The target is a bacterial type II toxin-antitoxin system PemK/MazF family toxin.

Target sequence: MTPGDVVLISLPQLGGGPSKLRPALILATLPGPYQNLLICGISTQLHLIEANWDELIQTADPDFAPSGLRCDSVIRLSYLYAADQGELLGVIGAIDPVRLARLRQRLSDHFKS

Starting binder sequence: GKKKVTIELPYDKDNLKKSARQALKQLRKFLKRIKKSRKSKNVKKYFDALKDLEKEFKDDDPDYEEVIYSVFFLARFIFNNVDDYEAQVIIVNN

Predicted complex (target, then binder):
């Protein structure tokens, strides 16, 4: 499992509540002995998009079919989770490396500001 | 030879609860078939994921559309990990 992979995982909900099975994007590997992964959630609820922050992945995008997603979706950059690899059910696809790089740069710029 | 399987997940925009219920039933039926055949060493993991979706379906205010898509993702993942089936999952709109 590598950055850019789209995975299935049972994620805790933002604000609490029971975990839900949903797609997520691997943003980075984390240092340490457990090979944990920094991931963000992907949602079909398009109205949740945060302008100038989240990113839409749409059926017309070149990386939509390889991503394994089924419909227009929002990559939710604020829905961050540090996952153990054992929490992942597995990989369903991957996004384009250019999109991954853009998302990682966006997070990096935010932390610097 | 590989067995051909198509799982059709009904999607009725006007009755998402019924659609989600039927999607869960179809996936459970398939997992029972895999369990009988002993074709996957990960069967417990798949049933645990399905049980989580069934719990989500029974919540006070479930998002039935997200349940349907979660069943789709889980089914497609399972098919990619079972060699004895030439299988696909599709969403059938009404």
């Amino acid at each position: 499992m590598t950055p850019g992979d789209v995975v299935l995982i049972s994620l805790p909900q933002l604000g609490g509540g029971p975990s839900k099975l949903r797609p997520a994007l691997i943003l980075a590997t984390l240092p340490g002995p457990y090979q944990n992964l920094l991931i963000c959630g992907i949602s079909t609820q398009l109205h949740l998009i945060e302008a100038n922050w989240d990113e839409l992945i749409q059926t017309a995008d070149p990386d939509f079919a390889p991503s394994g997603l089924r419909c227009d979706s929002v990559i939710r950059l604020s829905y961050l989770y540090a996952a153990d690899q054992g929490e992942l059910l597995g990989v369903i696809g991957a996004i384009d490396p250019v999109r991954l790089a853009r998302l990682r740069q966006r997070l990096s710029d935010h932390f610097k500001s | 030879g590989k067995k051909k399987v198509t799982i059709e997940l009904p999607y009725d925009k006007d009755n998402l609860k019924k659609s989600a219920r039927q999607a869960l039933k179809q996936l459970r039926k398939f997992l029972k078939r895999i369990k009988k055949s002993r074709k996957s060493k990960n069967v417990k993991k798949y049933f645990d994921a399905l049980k989580d979706l069934e719990k989500e379906f029974k919540d006070d205010d479930p998002d039935y559309e997200e349940v349907i898509y979660s069943v789709f993702f889980l089914a497609r993942f399972i098919f990619n990990n079972v060699d004895d089936y030439e299988a696909q999952v599709i969403i059938v709109n009404n």

All structures and binding effects here were computed, and only experiments could confirm them.

## Step 1: E66V/L74M

The binder mutations E66V/L74M gave a predicted loss against the starting design, the first parent. Both sat in helix 3, where valine removed a charge and methionine replaced a branched side chain with a flexible one. Neither design had a reliable modelled position on the target, so contacts could not explain the loss.

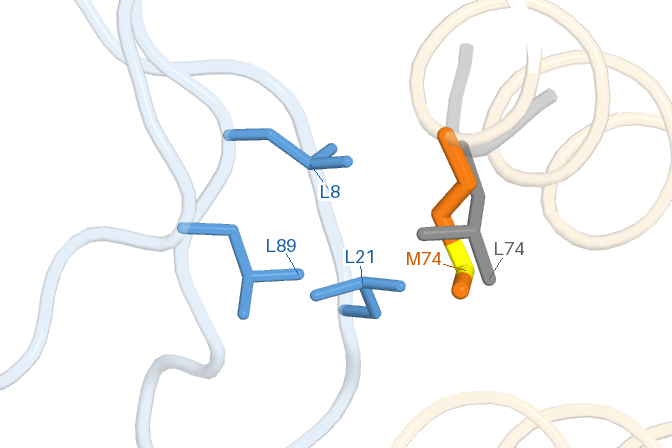
L74M near target L8, L21 and L89, with the old side chain gray, the new one orange and target residues blue. The close-ups each come from a single predicted structure, whose polar contacts are dashed; a bond that most other predictions lack is treated as absent in the text.

## Step 2: D63Y/E66A

D63Y/E66A was expected to hurt binding. It removed acidic groups from a binder loop and helix 3, and the binder's placement stayed uncertain.

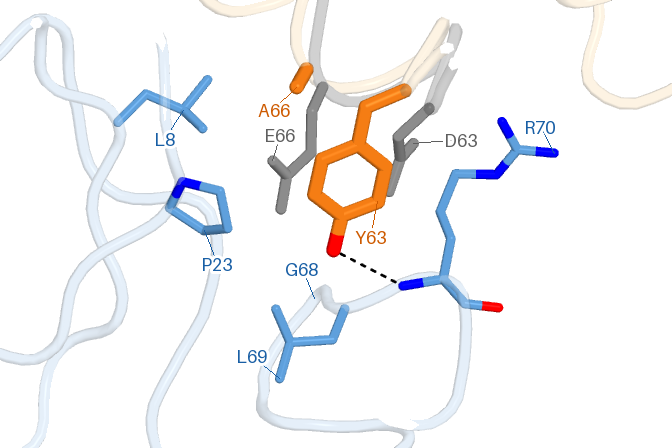
D63Y/E66A near target L8, P23 and G68 to R70, with the old binder overlaid on the new pose.

## Step 3: D52Y/F77H

D52Y/F77H was expected to reduce affinity. Helix 2 traded an acid for an aromatic ring, while helix 3 received a more polar ring. No dependable interface emerged to show which mattered.

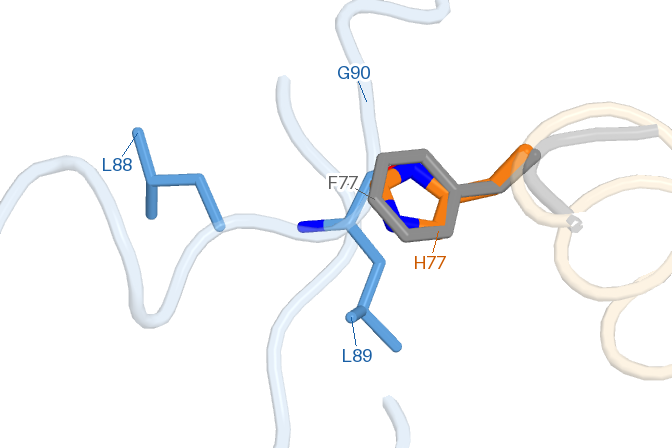
F77H near target L88, L89 and G90, with the old binder overlaid on the new pose.

## Step 4: K45R/L74F

K45R/L74F brought a predicted loss. Arginine kept the positive charge in helix 2 and phenylalanine added bulk to helix 3, but docking remained unresolved.

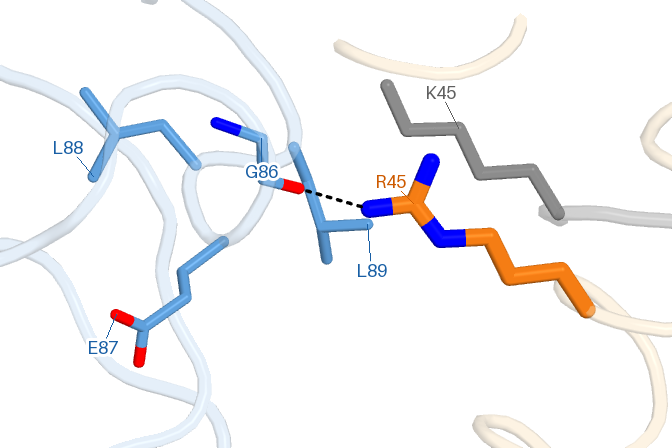
K45R beside target G86, E87, L88 and L89.

## Step 5: E66W/I91E

With E66W/I91E, predicted binding stayed about level. A large ring in helix 3 and a charge in strand 2 did not settle the binder onto the target, and the parent was kept.

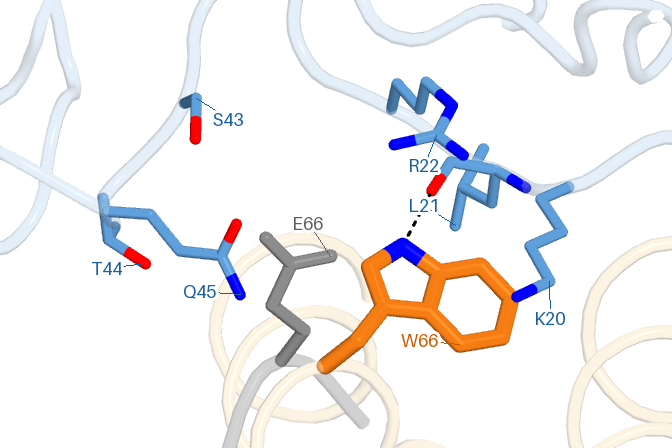
E66W near target K20 to R22 and S43 to Q45.

## Step 6: K45M/I91W

K45M/I91W was expected to make little difference. It removed a charge from helix 2 and enlarged a strand 2 side chain, again without a clear binding mode, and was not kept.

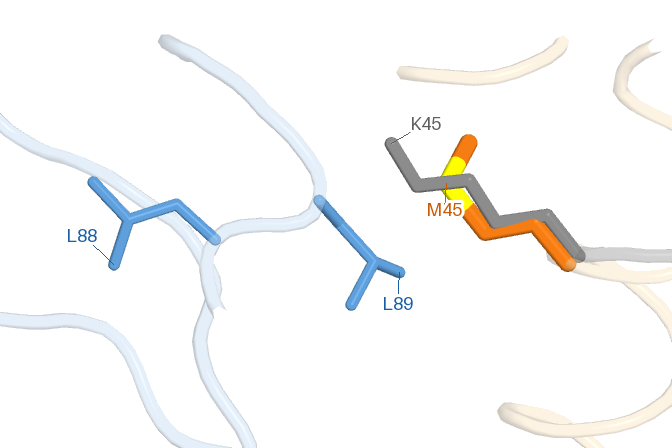
K45M beside target L88 and L89.

## Step 7: K45I/F72A

K45I/F72A was expected to hurt. Helix 2 gained a branched hydrophobic residue and helix 3 lost a ring, with no trustworthy contacts to interpret.

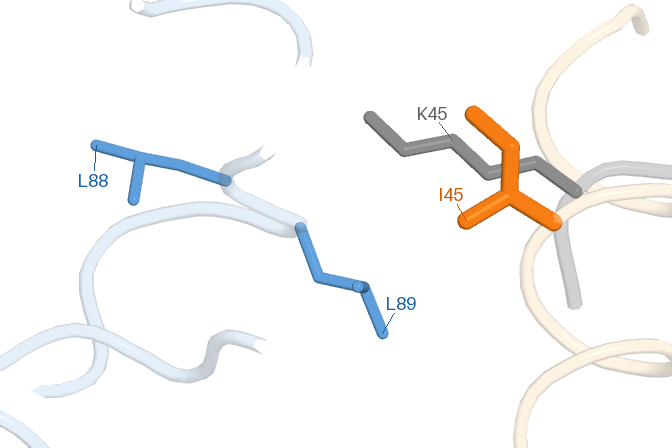
K45I beside target L88 and L89.

## Step 8: E56M/R76L

For E56M/R76L, the result was a predicted loss. Swapping charges for hydrophobic groups in helices 2 and 3 left the pose undefined, and the starting design remained the parent.

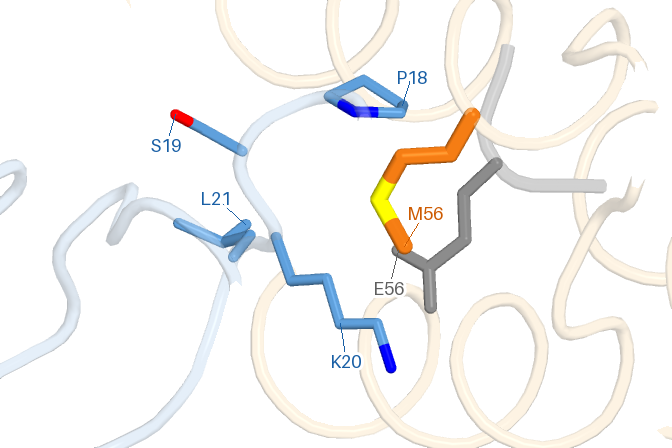
E56M near target P18, S19, K20 and L21.

## Step 9: D63N/S70V

D63N/S70V was expected to enhance affinity, and it became the parent. The binder now took up a credible position, with V70 in helix 3 packed against target L21 and N63 in the loop just grazing target Q45.

Valine offers a leucine a compact nonpolar surface that serine's hydroxyl cannot. That made it a plausible anchor, although the two mutations were not tested separately.

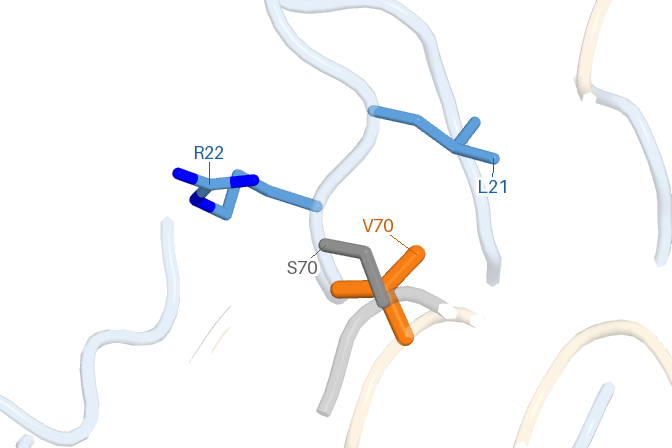
S70V beside target L21 and R22.

## Step 10: V70R/L74I

V70R/L74I caused a large predicted loss. In the parent, binder V70 rested on target L21, while binder L74, one turn along, lightly touched target L8, L21 and L89. The variant no longer docked convincingly.

A long, charged arginine probably suited this leucine patch poorly. Isoleucine, which branches closer to the backbone than leucine, may also have disturbed the helix or its fit.

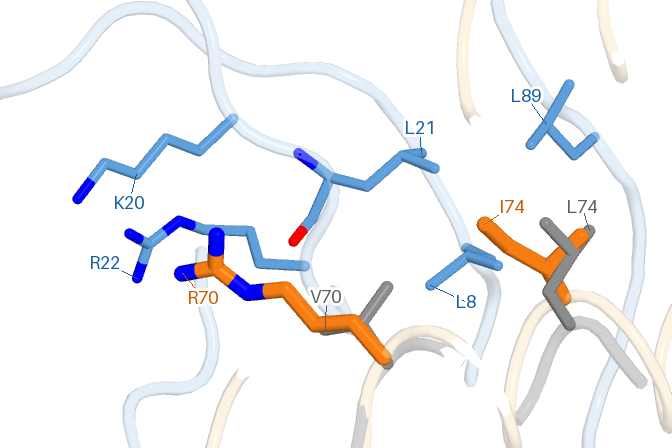
V70R/L74I near target L8, K20, L21, R22 and L89.

## Step 11: K45M/Y69V

K45M/Y69V was expected to reduce affinity sharply. Binder K45 had lain against target L89, and binder Y69, in helix 3, against target R70 and C71. With the mutations, the defined pose disappeared.

Valine may have been too short to fill the space left by tyrosine, or the lysine's charge may have mattered. The pair left that open, and the parent stood.

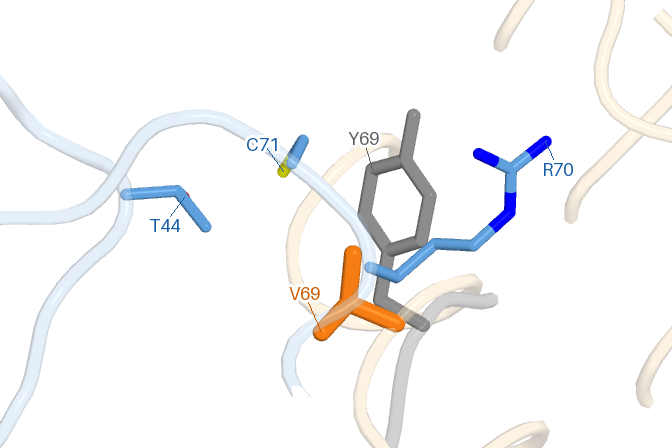
Y69V beside target T44, R70 and C71.

## Step 12: N63D/F73E

N63D/F73E produced a predicted gain and was carried forward. Restoring aspartate at binder position 63 turned a glancing contact with target Q45 into a hydrogen bond, a natural pairing of carboxylate and amide. It also showed that the pose did not require N63.

In helix 3, F73 had packed against target L8, P23, L69, R70 and I92, whereas E73 retained only L8 and I92. Meanwhile, the salt bridge to target K20 passed from binder D59 to binder E56. Better polar pairing may have outweighed the lost packing, but neither mutation could be credited alone.

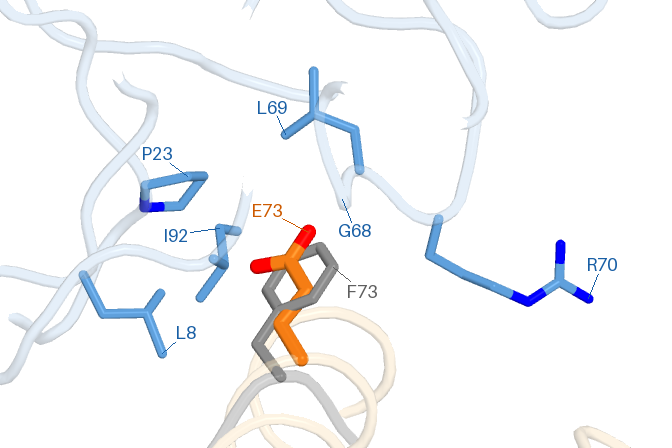
F73E among target L8, P23, G68, L69, R70 and I92.

## Step 13: D52L/Y69I

D52L/Y69I delivered a large predicted gain and became the new parent. In helix 2, D52 had only brushed target S10, but L52 packed against both S10 and L21. Binder I69 kept the contacts that tyrosine had made in the parent, with target T44, R70 and C71, so an aromatic ring was not essential there.

Binder A49 and L74 also settled onto target L21, while binder E73 drew away from target L8 and I92. Replacing a charge with leucine plausibly helped close a hydrophobic cluster around L21, though the better fit could also have come from I69.

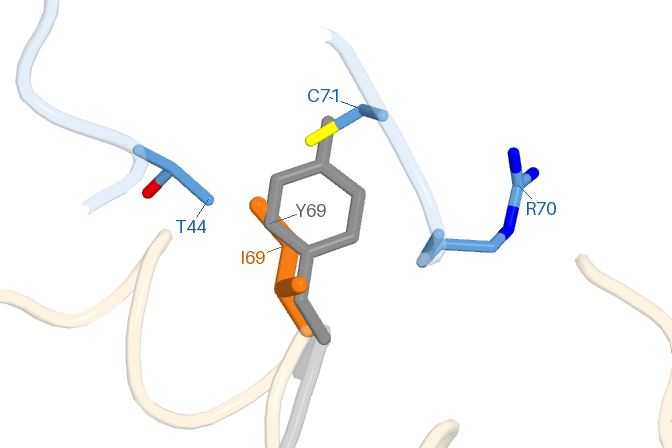
Y69I beside target T44, R70 and C71.

## Step 14: F72Y/F79L

F72Y/F79L left predicted affinity essentially unchanged and was not adopted. Either ring at binder position 72 packed against target R70, suggesting that the added hydroxyl offered little. Position 79, also in helix 3, made no lasting target contact as phenylalanine or leucine.

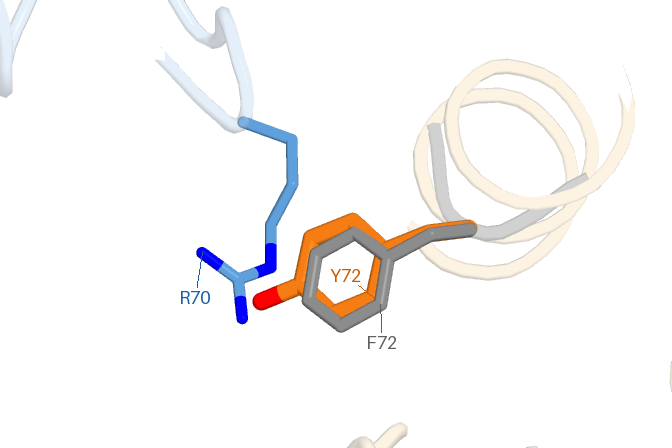
F72Y beside target R70.

## Step 15: L9I/F77Y

L9I/F77Y was expected to be roughly neutral, so the parent stayed. Binder position 9, in strand 1, had no persistent contact before or after. Y77 preserved phenylalanine's packing along target L89, G90, V91 and I92 and added a hydrogen bond to the L89 backbone.

Binder K45 also bonded to that backbone, and binder E73 regained contact with target L8. The new hydrogen bonds may simply have offset the cost of taking polar groups out of water.

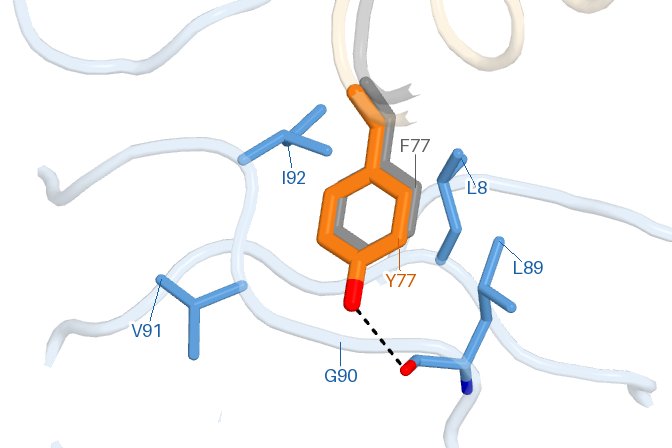
F77Y among target L8 and L89 to I92.

## Step 16: Y46F/F72Y

Y46F/F72Y made no appreciable predicted difference and was set aside. Binder position 46, in helix 2, only skimmed target L89 with or without its hydroxyl. Y72 again leaned on target R70 as phenylalanine had.

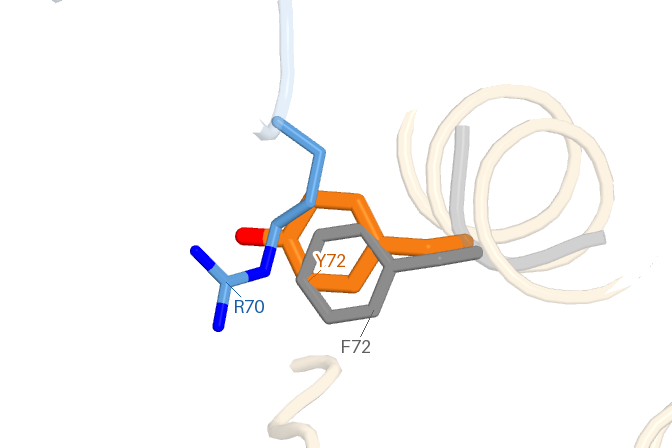
F72Y next to target R70.

## Step 17: V70S/F77P

V70S/F77P was expected to hurt binding badly. Binder S70 made only faint contact with target L21, where valine had packed. Binder P77 still met target L89, G90 and I92 but lost V91.

Elsewhere, binder L52 left target S10 and L21, and binder E56 lost its salt bridge to target R22. New contacts from binder A49 to target L89, and from binder E73 to target L8 and P23, did not compensate. Serine probably weakened the hydrophobic cluster, and proline, lacking a backbone hydrogen to donate, may have distorted helix 3.

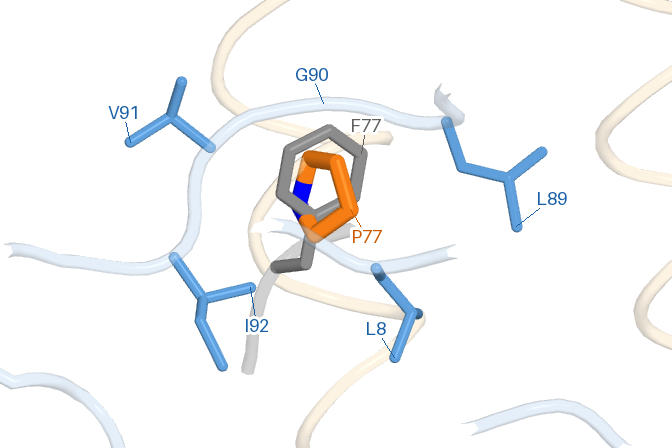
F77P among target L8 and L89 to I92.

## The resulting design

The best design came from step 13. It differed from the start by D52L/Y69I/S70V/F73E, with a large predicted gain and a confidently modelled interface.

Final binder sequence: GKKKVTIELPYDKDNLKKSARQALKQLRKFLKRIKKSRKSKNVKKYFDALKLLEKEFKDDDPDYEEVIIVVFELARFIFNNVDDYEAQVIIVNN

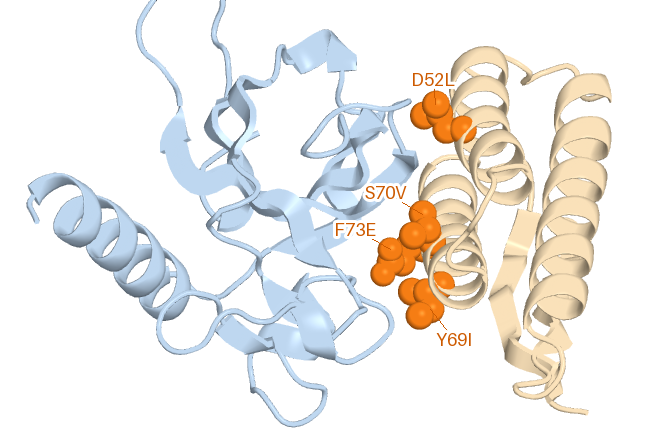
The whole final complex, with the target pale blue, the binder pale orange and side chains changed from the start as orange spheres.

## What this target wants

The predictions favored a nonpolar cluster around target L21, supplied by binder A49, L52, L53, V70 and L74. Beside it, an aromatic ring at binder position 77, phenylalanine or tyrosine, covered target L89 to I92, and binder K45 rested on L89. Binder I69 fitted against target T44, R70 and C71, with binder F72 and I91 also packing on R70.

Around that core, the models favored acidic binder residues. E56 formed salt bridges with target K20 and R22, E66 paired with R22 and hydrogen-bonded to T44, D63 bonded to Q45, and E73 bonded to the R70 backbone.

The choices to avoid were serine or arginine at binder position 70, valine at 69 and proline at 77. Each accompanied a large predicted loss, though always alongside another mutation. Adding or removing hydroxyls on the rings at binder positions 46, 72 and 77 offered no evident predicted benefit.